# Mutating a minibinder against an actinomycete helix-turn-helix protein

A tryptophan on one of the target's helices is the landmark of this binding site. The target is a helix-turn-helix protein from Actinomycetes, and the binder is an 82-residue minibinder.

Target sequence: MEESLKALMHPLRWRIIQQLAGGPSTAGEINAKLTDVAPATLYRHLQALLTADLIAVTDEKPVRGAVEKTYTLAGLLDDSDPSPESRRNQAALVLGLLQADVLAYLKTPLDPDPAGLTLTRTEIYATPQELDELSKALTEALTPLLHPHEGATPHHLGLIMTPETTTGQDDS

Starting binder: GDVTLYYLIAFKVPVTEDDSYSALVLASVTKSEEGEYRVQILNFEFIYRGPEGKPPIPLSEEAARQAQREAVERILAKARAQ

All structures and binding outcomes here are predictions from modelled interfaces, not measurements. Each mutant is made from, and compared with, the reference: the best design so far, initially the starting binder.

## L8F

Problem: Is L8F predicted to enhance, reduce or preserve affinity?

Solution: Predicted affinity falls sharply. The binder's Leu8, in its first strand, packs against target Trp14, Ile17 and Leu77 and shares a backbone hydrogen bond with Gly75. With phenylalanine, no reliable binding pose emerges, suggesting that this hydrophobic pocket cannot accommodate a rigid ring.

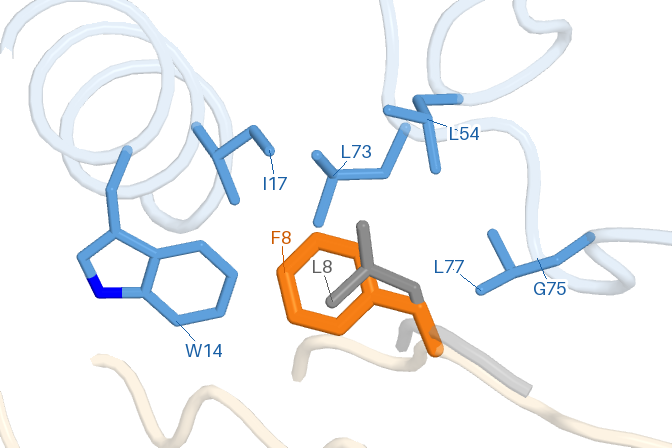
L8F laid onto the reference pose near target Trp14, Ile17 and Leu77, with the old side chain gray, the new one orange and target residues blue. Only one of the repeated predictions is pictured each time, with dashes for its possible hydrogen bonds; the description keeps to bonds found in a majority of the models.

## D2E/Y6K

Problem: Would you expect D2E/Y6K to destabilise the complex?

Solution: No, the complex is likely stabilised. In the binder's first strand, Tyr6 packs on target Met1, Leu77 and Gln90. Lys6 keeps the backbone hydrogen bond to Leu77, adds a salt bridge and backbone hydrogen bond to Asp78, and extends its packing to Asn89 and Leu93. Binder loop residue 2 only grazes target Ser83 either way. Lysine looks the likelier contributor, though this pair cannot establish that. The mutant becomes the reference.

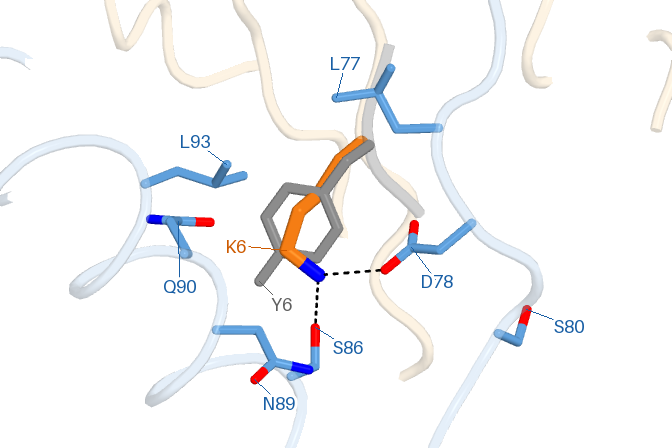
Y6K with target Leu77, Asp78, Asn89, Gln90 and Leu93.

## E45H/Q82K

Problem: Is binding predicted to be better or worse after E45H/Q82K?

Solution: Much worse, apparently. The binder's Glu45, in its third strand, hydrogen-bonds to target Trp14 and Gln18. Histidine still packs on Trp14 but makes neither bond. The binder's terminal residue 82 hardly reaches target Leu76 in either form, so suspicion falls mainly on His45.

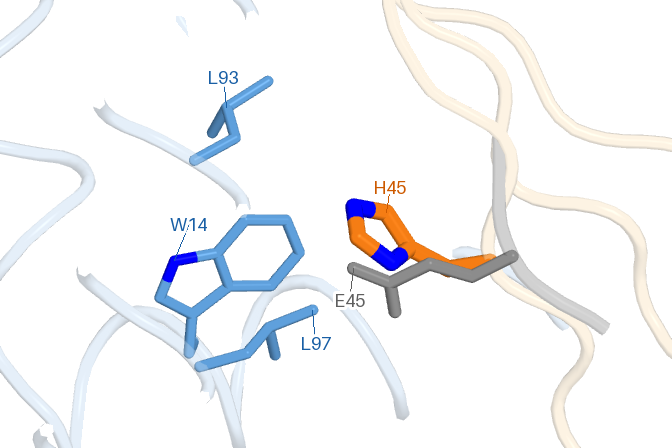
E45H near target Trp14, Leu93 and Leu97, with the old binder laid onto the new pose.

## K6Y

Problem: Could K6Y weaken the predicted interaction?

Solution: Yes, it likely weakens it greatly. The restored tyrosine hydrogen-bonds to target Asp81, but the Asp78 salt bridge and the backbone bonds to Leu77 and Asp78 disappear. Because the binder's Glu2 stays in place, this mutant isolates position 6 and supports lysine as the useful change.

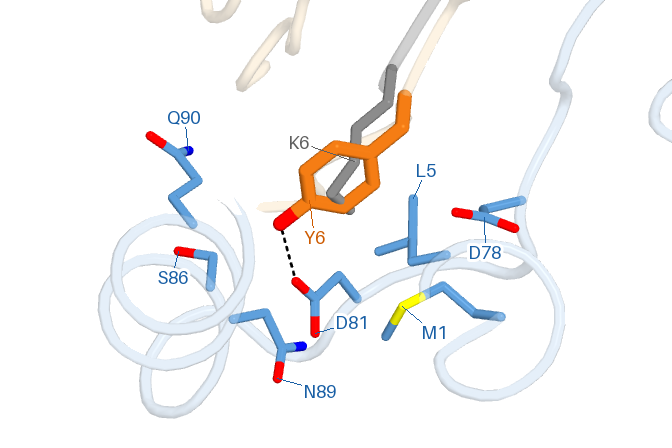
K6Y with target Met1, Asp78, Asp81 and Gln90.

## L5A/A64P

Problem: How would you classify the predicted effect of L5A/A64P on affinity?

Solution: Strongly affinity-reducing. The binder's first-strand Leu5 packs on target Leu76, Asp79 and Ser80, whereas alanine only brushes the last two. In the binder's helix, Pro64 keeps alanine's contact with target His147 and adds Leu146, but proline can strain a helix. Either mutation could be responsible.

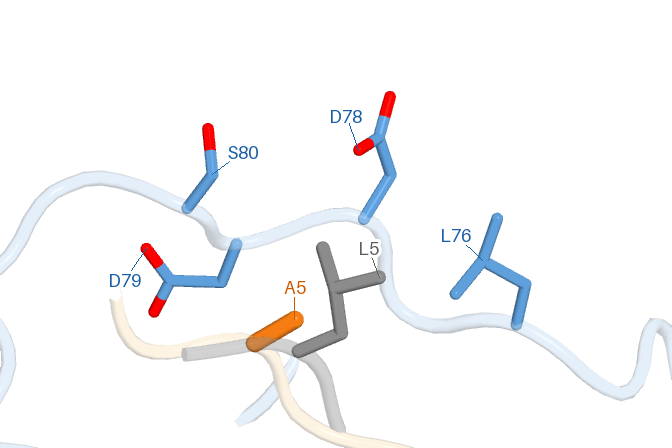
L5A with target Leu76, Asp78, Asp79 and Ser80.

## A10R

Problem: Is A10R expected to make the complex less stable?

Solution: Yes, it is likely much less stable. The binder's Ala10, in the first strand, rests against target Ala21. With arginine, the complex cannot be modelled with confidence. A long, charged side chain probably has no room where two methyl groups meet.

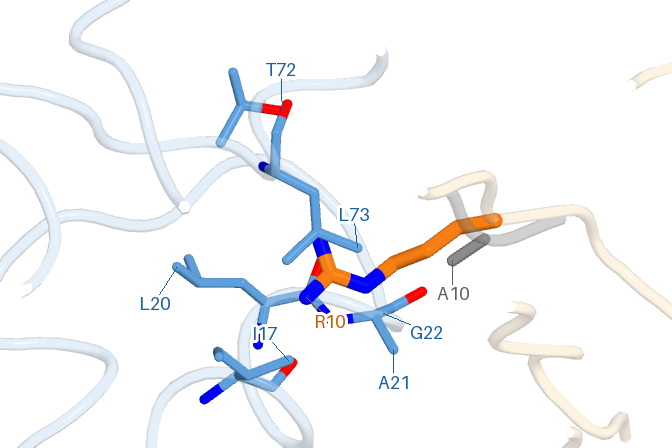
A10R laid onto the reference pose near target Ile17, Ala21 and Leu73.

## L5W

Problem: Should the binder bind better or worse after L5W?

Solution: Better, by prediction. Like leucine, the binder's Trp5 packs on target Leu76, although it gives up Asp79 and Ser80. Next door, binder Thr4 gains a backbone hydrogen bond to target Ser86. The broad indole ring may cover Leu76 more effectively, but the contacts alone do not settle this. The mutant becomes the reference, carrying Glu2, Trp5 and Lys6.

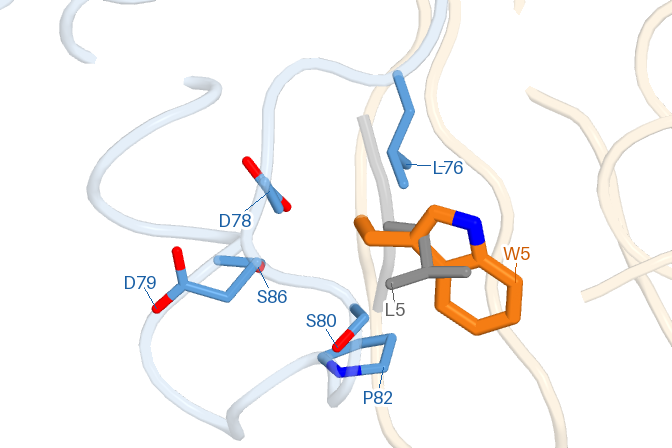
L5W with target Leu76, Asp79, Ser80 and Ser86.

## Y7L/L26F

Problem: Might Y7L/L26F loosen the binder's modelled hold on the target?

Solution: Yes, probably by a wide margin. The binder's first-strand Tyr7 lies against target Gly75 and Leu76, while leucine scarcely reaches Leu76. In the second strand, Phe26 turns leucine's glancing contacts into packing on target Leu5, Leu8 and Leu93. However, binder Lys6 loses its salt bridge and backbone bond to target Asp78. Lost aromatic cover or added bulk could each unsettle the first strand.

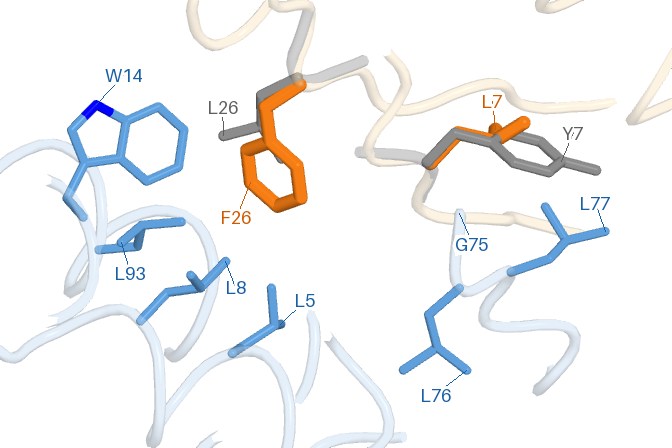
Y7L/L26F with target Leu5, Leu8, Gly75, Leu76 and Leu93.

## L8I

Problem: Classify L8I as predicted to be affinity-enhancing, affinity-reducing or neutral.

Solution: Affinity-reducing, in the model. The binder's Leu8 now packs on target Ile17, Leu54, Leu73 and Leu77. Isoleucine keeps the Gly75 backbone bond but trades Leu54 and Leu73 for Trp14 and Gly75. The two side chains are equally large, so the pocket seems sensitive to shape.

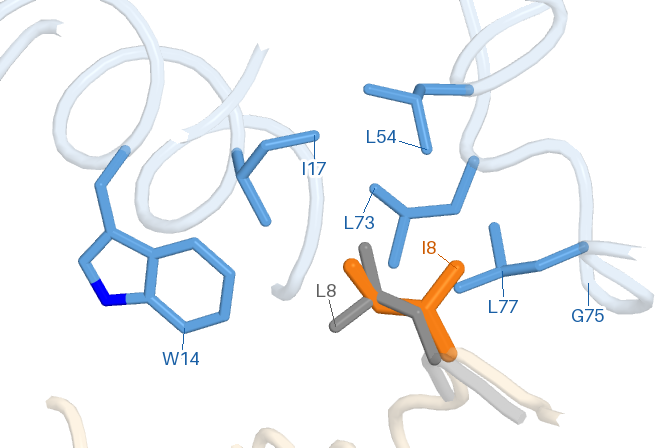
L8I with target Trp14, Ile17, Leu54, Leu73 and Leu77.

## L59M

Problem: Would you expect L59M to destabilise the complex?

Solution: Yes, the complex is likely destabilised substantially. Leu59, in a binder loop, packs on target Pro148 and hydrogen-bonds through its backbone to His147 and Pro148. Methionine keeps the Pro148 contacts but loses the His147 bond. Its greater flexibility may anchor the loop less well, though the local change seems small for such a drop.

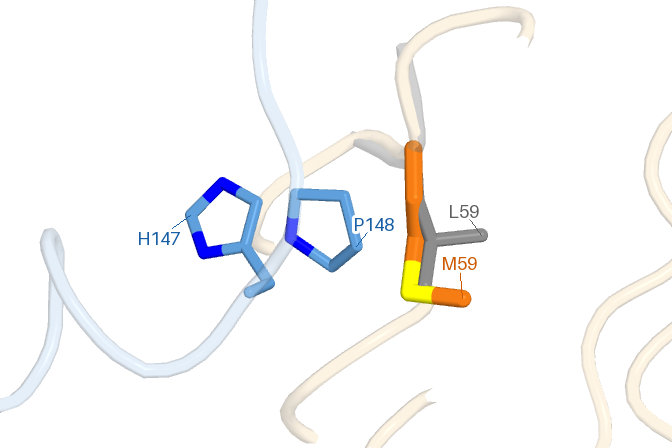
L59M with target His147 and Pro148.

## A10V

Problem: Does A10V make predicted binding better or worse?

Solution: Far worse, it appears. The binder's Val10 keeps alanine's contact with target Ala21 and adds Leu73, yet binder Lys6 loses its backbone bonds to target Leu77 and Asp78, and binder Trp5 leaves Leu76. As with arginine, extra bulk here probably pushes the strand out of place.

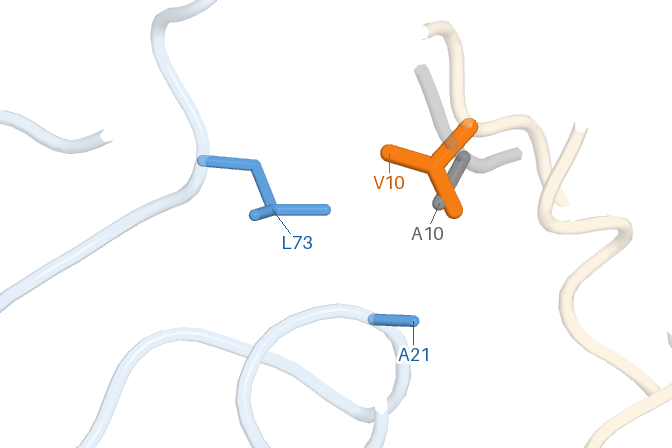
A10V with target Ala21 and Leu73.

## K6Y/Q68R

Problem: Could K6Y/Q68R weaken the interaction?

Solution: Yes, weaker binding is predicted. In the binder's helix, Arg68 packs on target Leu146 and hydrogen-bonds to its backbone, where glutamine made only faint contact. Binder Tyr6 keeps the Leu77 backbone bond and bonds to the backbone of Ser86, but loses Asp78. Any benefit from arginine seems outweighed by the missing lysine.

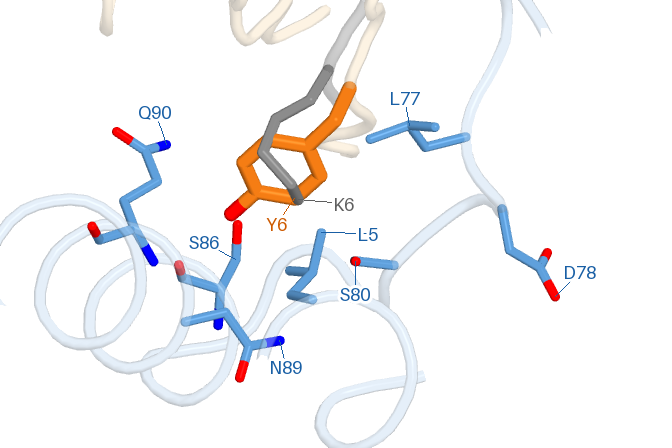
K6Y with target Leu77, Asp78, Ser86 and Gln90.

## E45Q/E61R

Problem: Is E45Q/E61R expected to raise affinity, lower it or leave it unchanged?

Solution: It is expected to lower it sharply. The binder's Gln45 hydrogen-bonds to target Gln18 but loses glutamate's contacts with Trp14. In the binder's helix, Arg61 keeps the packing on target His147 and adds a backbone bond to it, plus packing on Pro144. Binder Lys6 also loses its salt bridge. This pair does not show which mutation is costly.

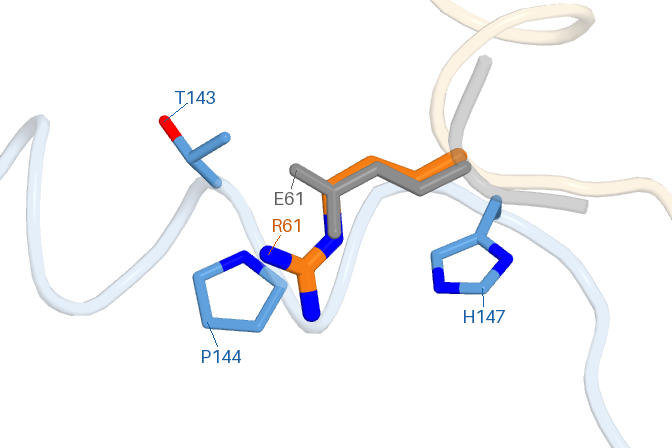
E61R with target Thr143, Pro144 and His147.

## L8H

Problem: Is L8H likely to destabilise the modelled complex?

Solution: Yes, severely. Histidine yields no trustworthy pose where the binder's Leu8 sat among target Ile17, Leu54, Leu73 and Leu77. It combines a ring, as in phenylalanine, with polar atoms that are probably costly to bury.

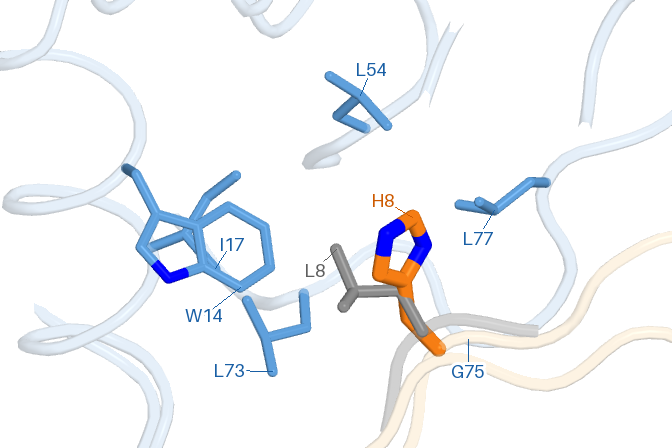
L8H laid onto the reference pose near target Ile17, Leu54, Leu73 and Leu77.

## E45Q

Problem: Would the binder bind better or worse after E45Q alone?

Solution: Considerably worse, according to the model. The binder's Gln45 hydrogen-bonds to both target Trp14 and Gln18, as glutamate does, but no longer packs on Trp14. That hardly explains so large a loss. Since histidine and glutamine both remove the carboxylate, a charged hydrogen-bond acceptor may be what matters.

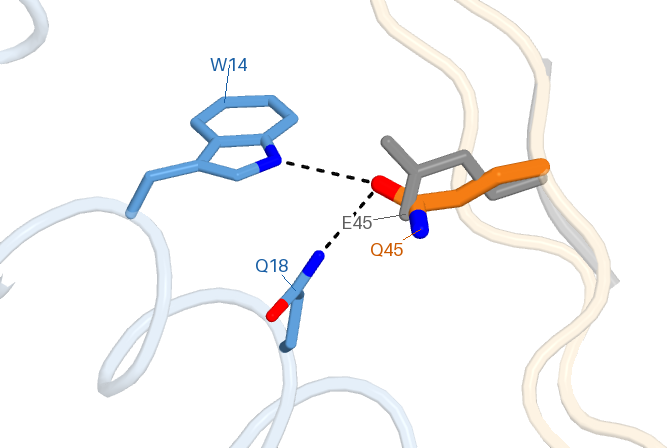
E45Q with target Trp14 and Gln18.

## Y7Q/L24K

Problem: Could Y7Q/L24K weaken predicted binding?

Solution: Yes, likely drastically, and no dependable pose is found. The binder's second-strand Leu24 packs on target Trp14, Ile17, Gln18 and Ala21, where lysine would probably bury a charge. Gln7 also removes the binder's aromatic cover for target Gly75 and Leu76. Their separate costs are unknown.

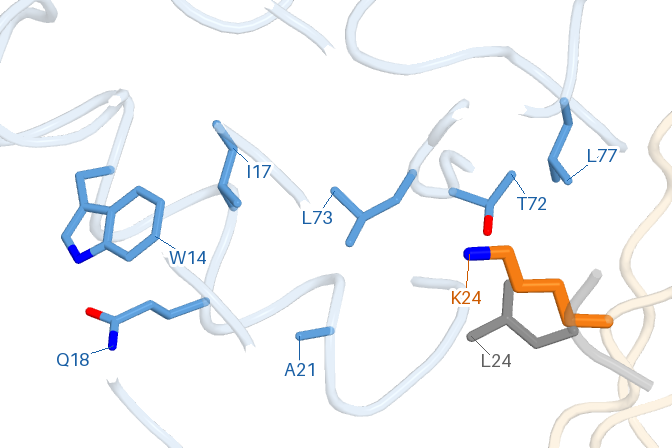
L24K with target Trp14, Ile17, Gln18 and Ala21.

## What this target wants

The best design carries D2E/L5W/Y6K. Its interface is modelled with confidence, and it is predicted to bind better than the starting binder.

Final binder: GEVTWKYLIAFKVPVTEDDSYSALVLASVTKSEEGEYRVQILNFEFIYRGPEGKPPIPLSEEAARQAQREAVERILAKARAQ

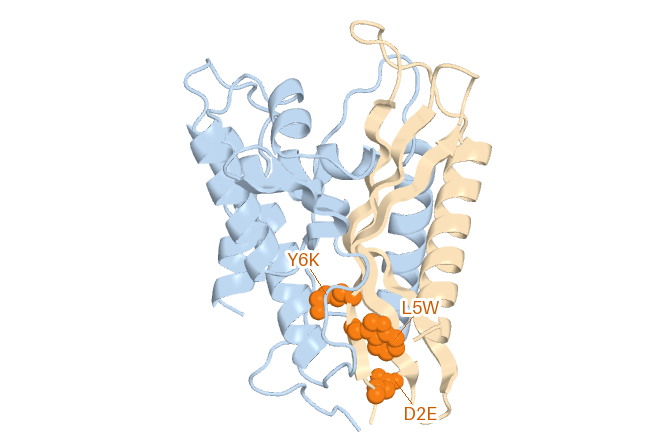
The final complex, with the target pale blue, the binder pale orange and side chains that differ from the start as orange spheres.

The predictions favor a first strand whose backbone pairs with the target's Gly75 to Asp78 loop. Along that binder strand, they favor tryptophan at 5 against target Leu76, lysine at 6 beside Asp78, leucine at 8 in the hydrophobic pocket, and alanine at 10 against Ala21. Elsewhere they favor binder Glu45 facing target Trp14 and Gln18, and binder Leu59 against Pro148. The binder's Tyr7 and Leu24 also look worth keeping, though neither is tested alone.

The modelled results argue against tyrosine at 6, rings or beta-branching at 8, extra bulk at 10, loss of the negative charge at 45, and methionine at 59. Added contacts are a poor guide when they come at the expense of the strand pairing or the Asp78 salt bridge.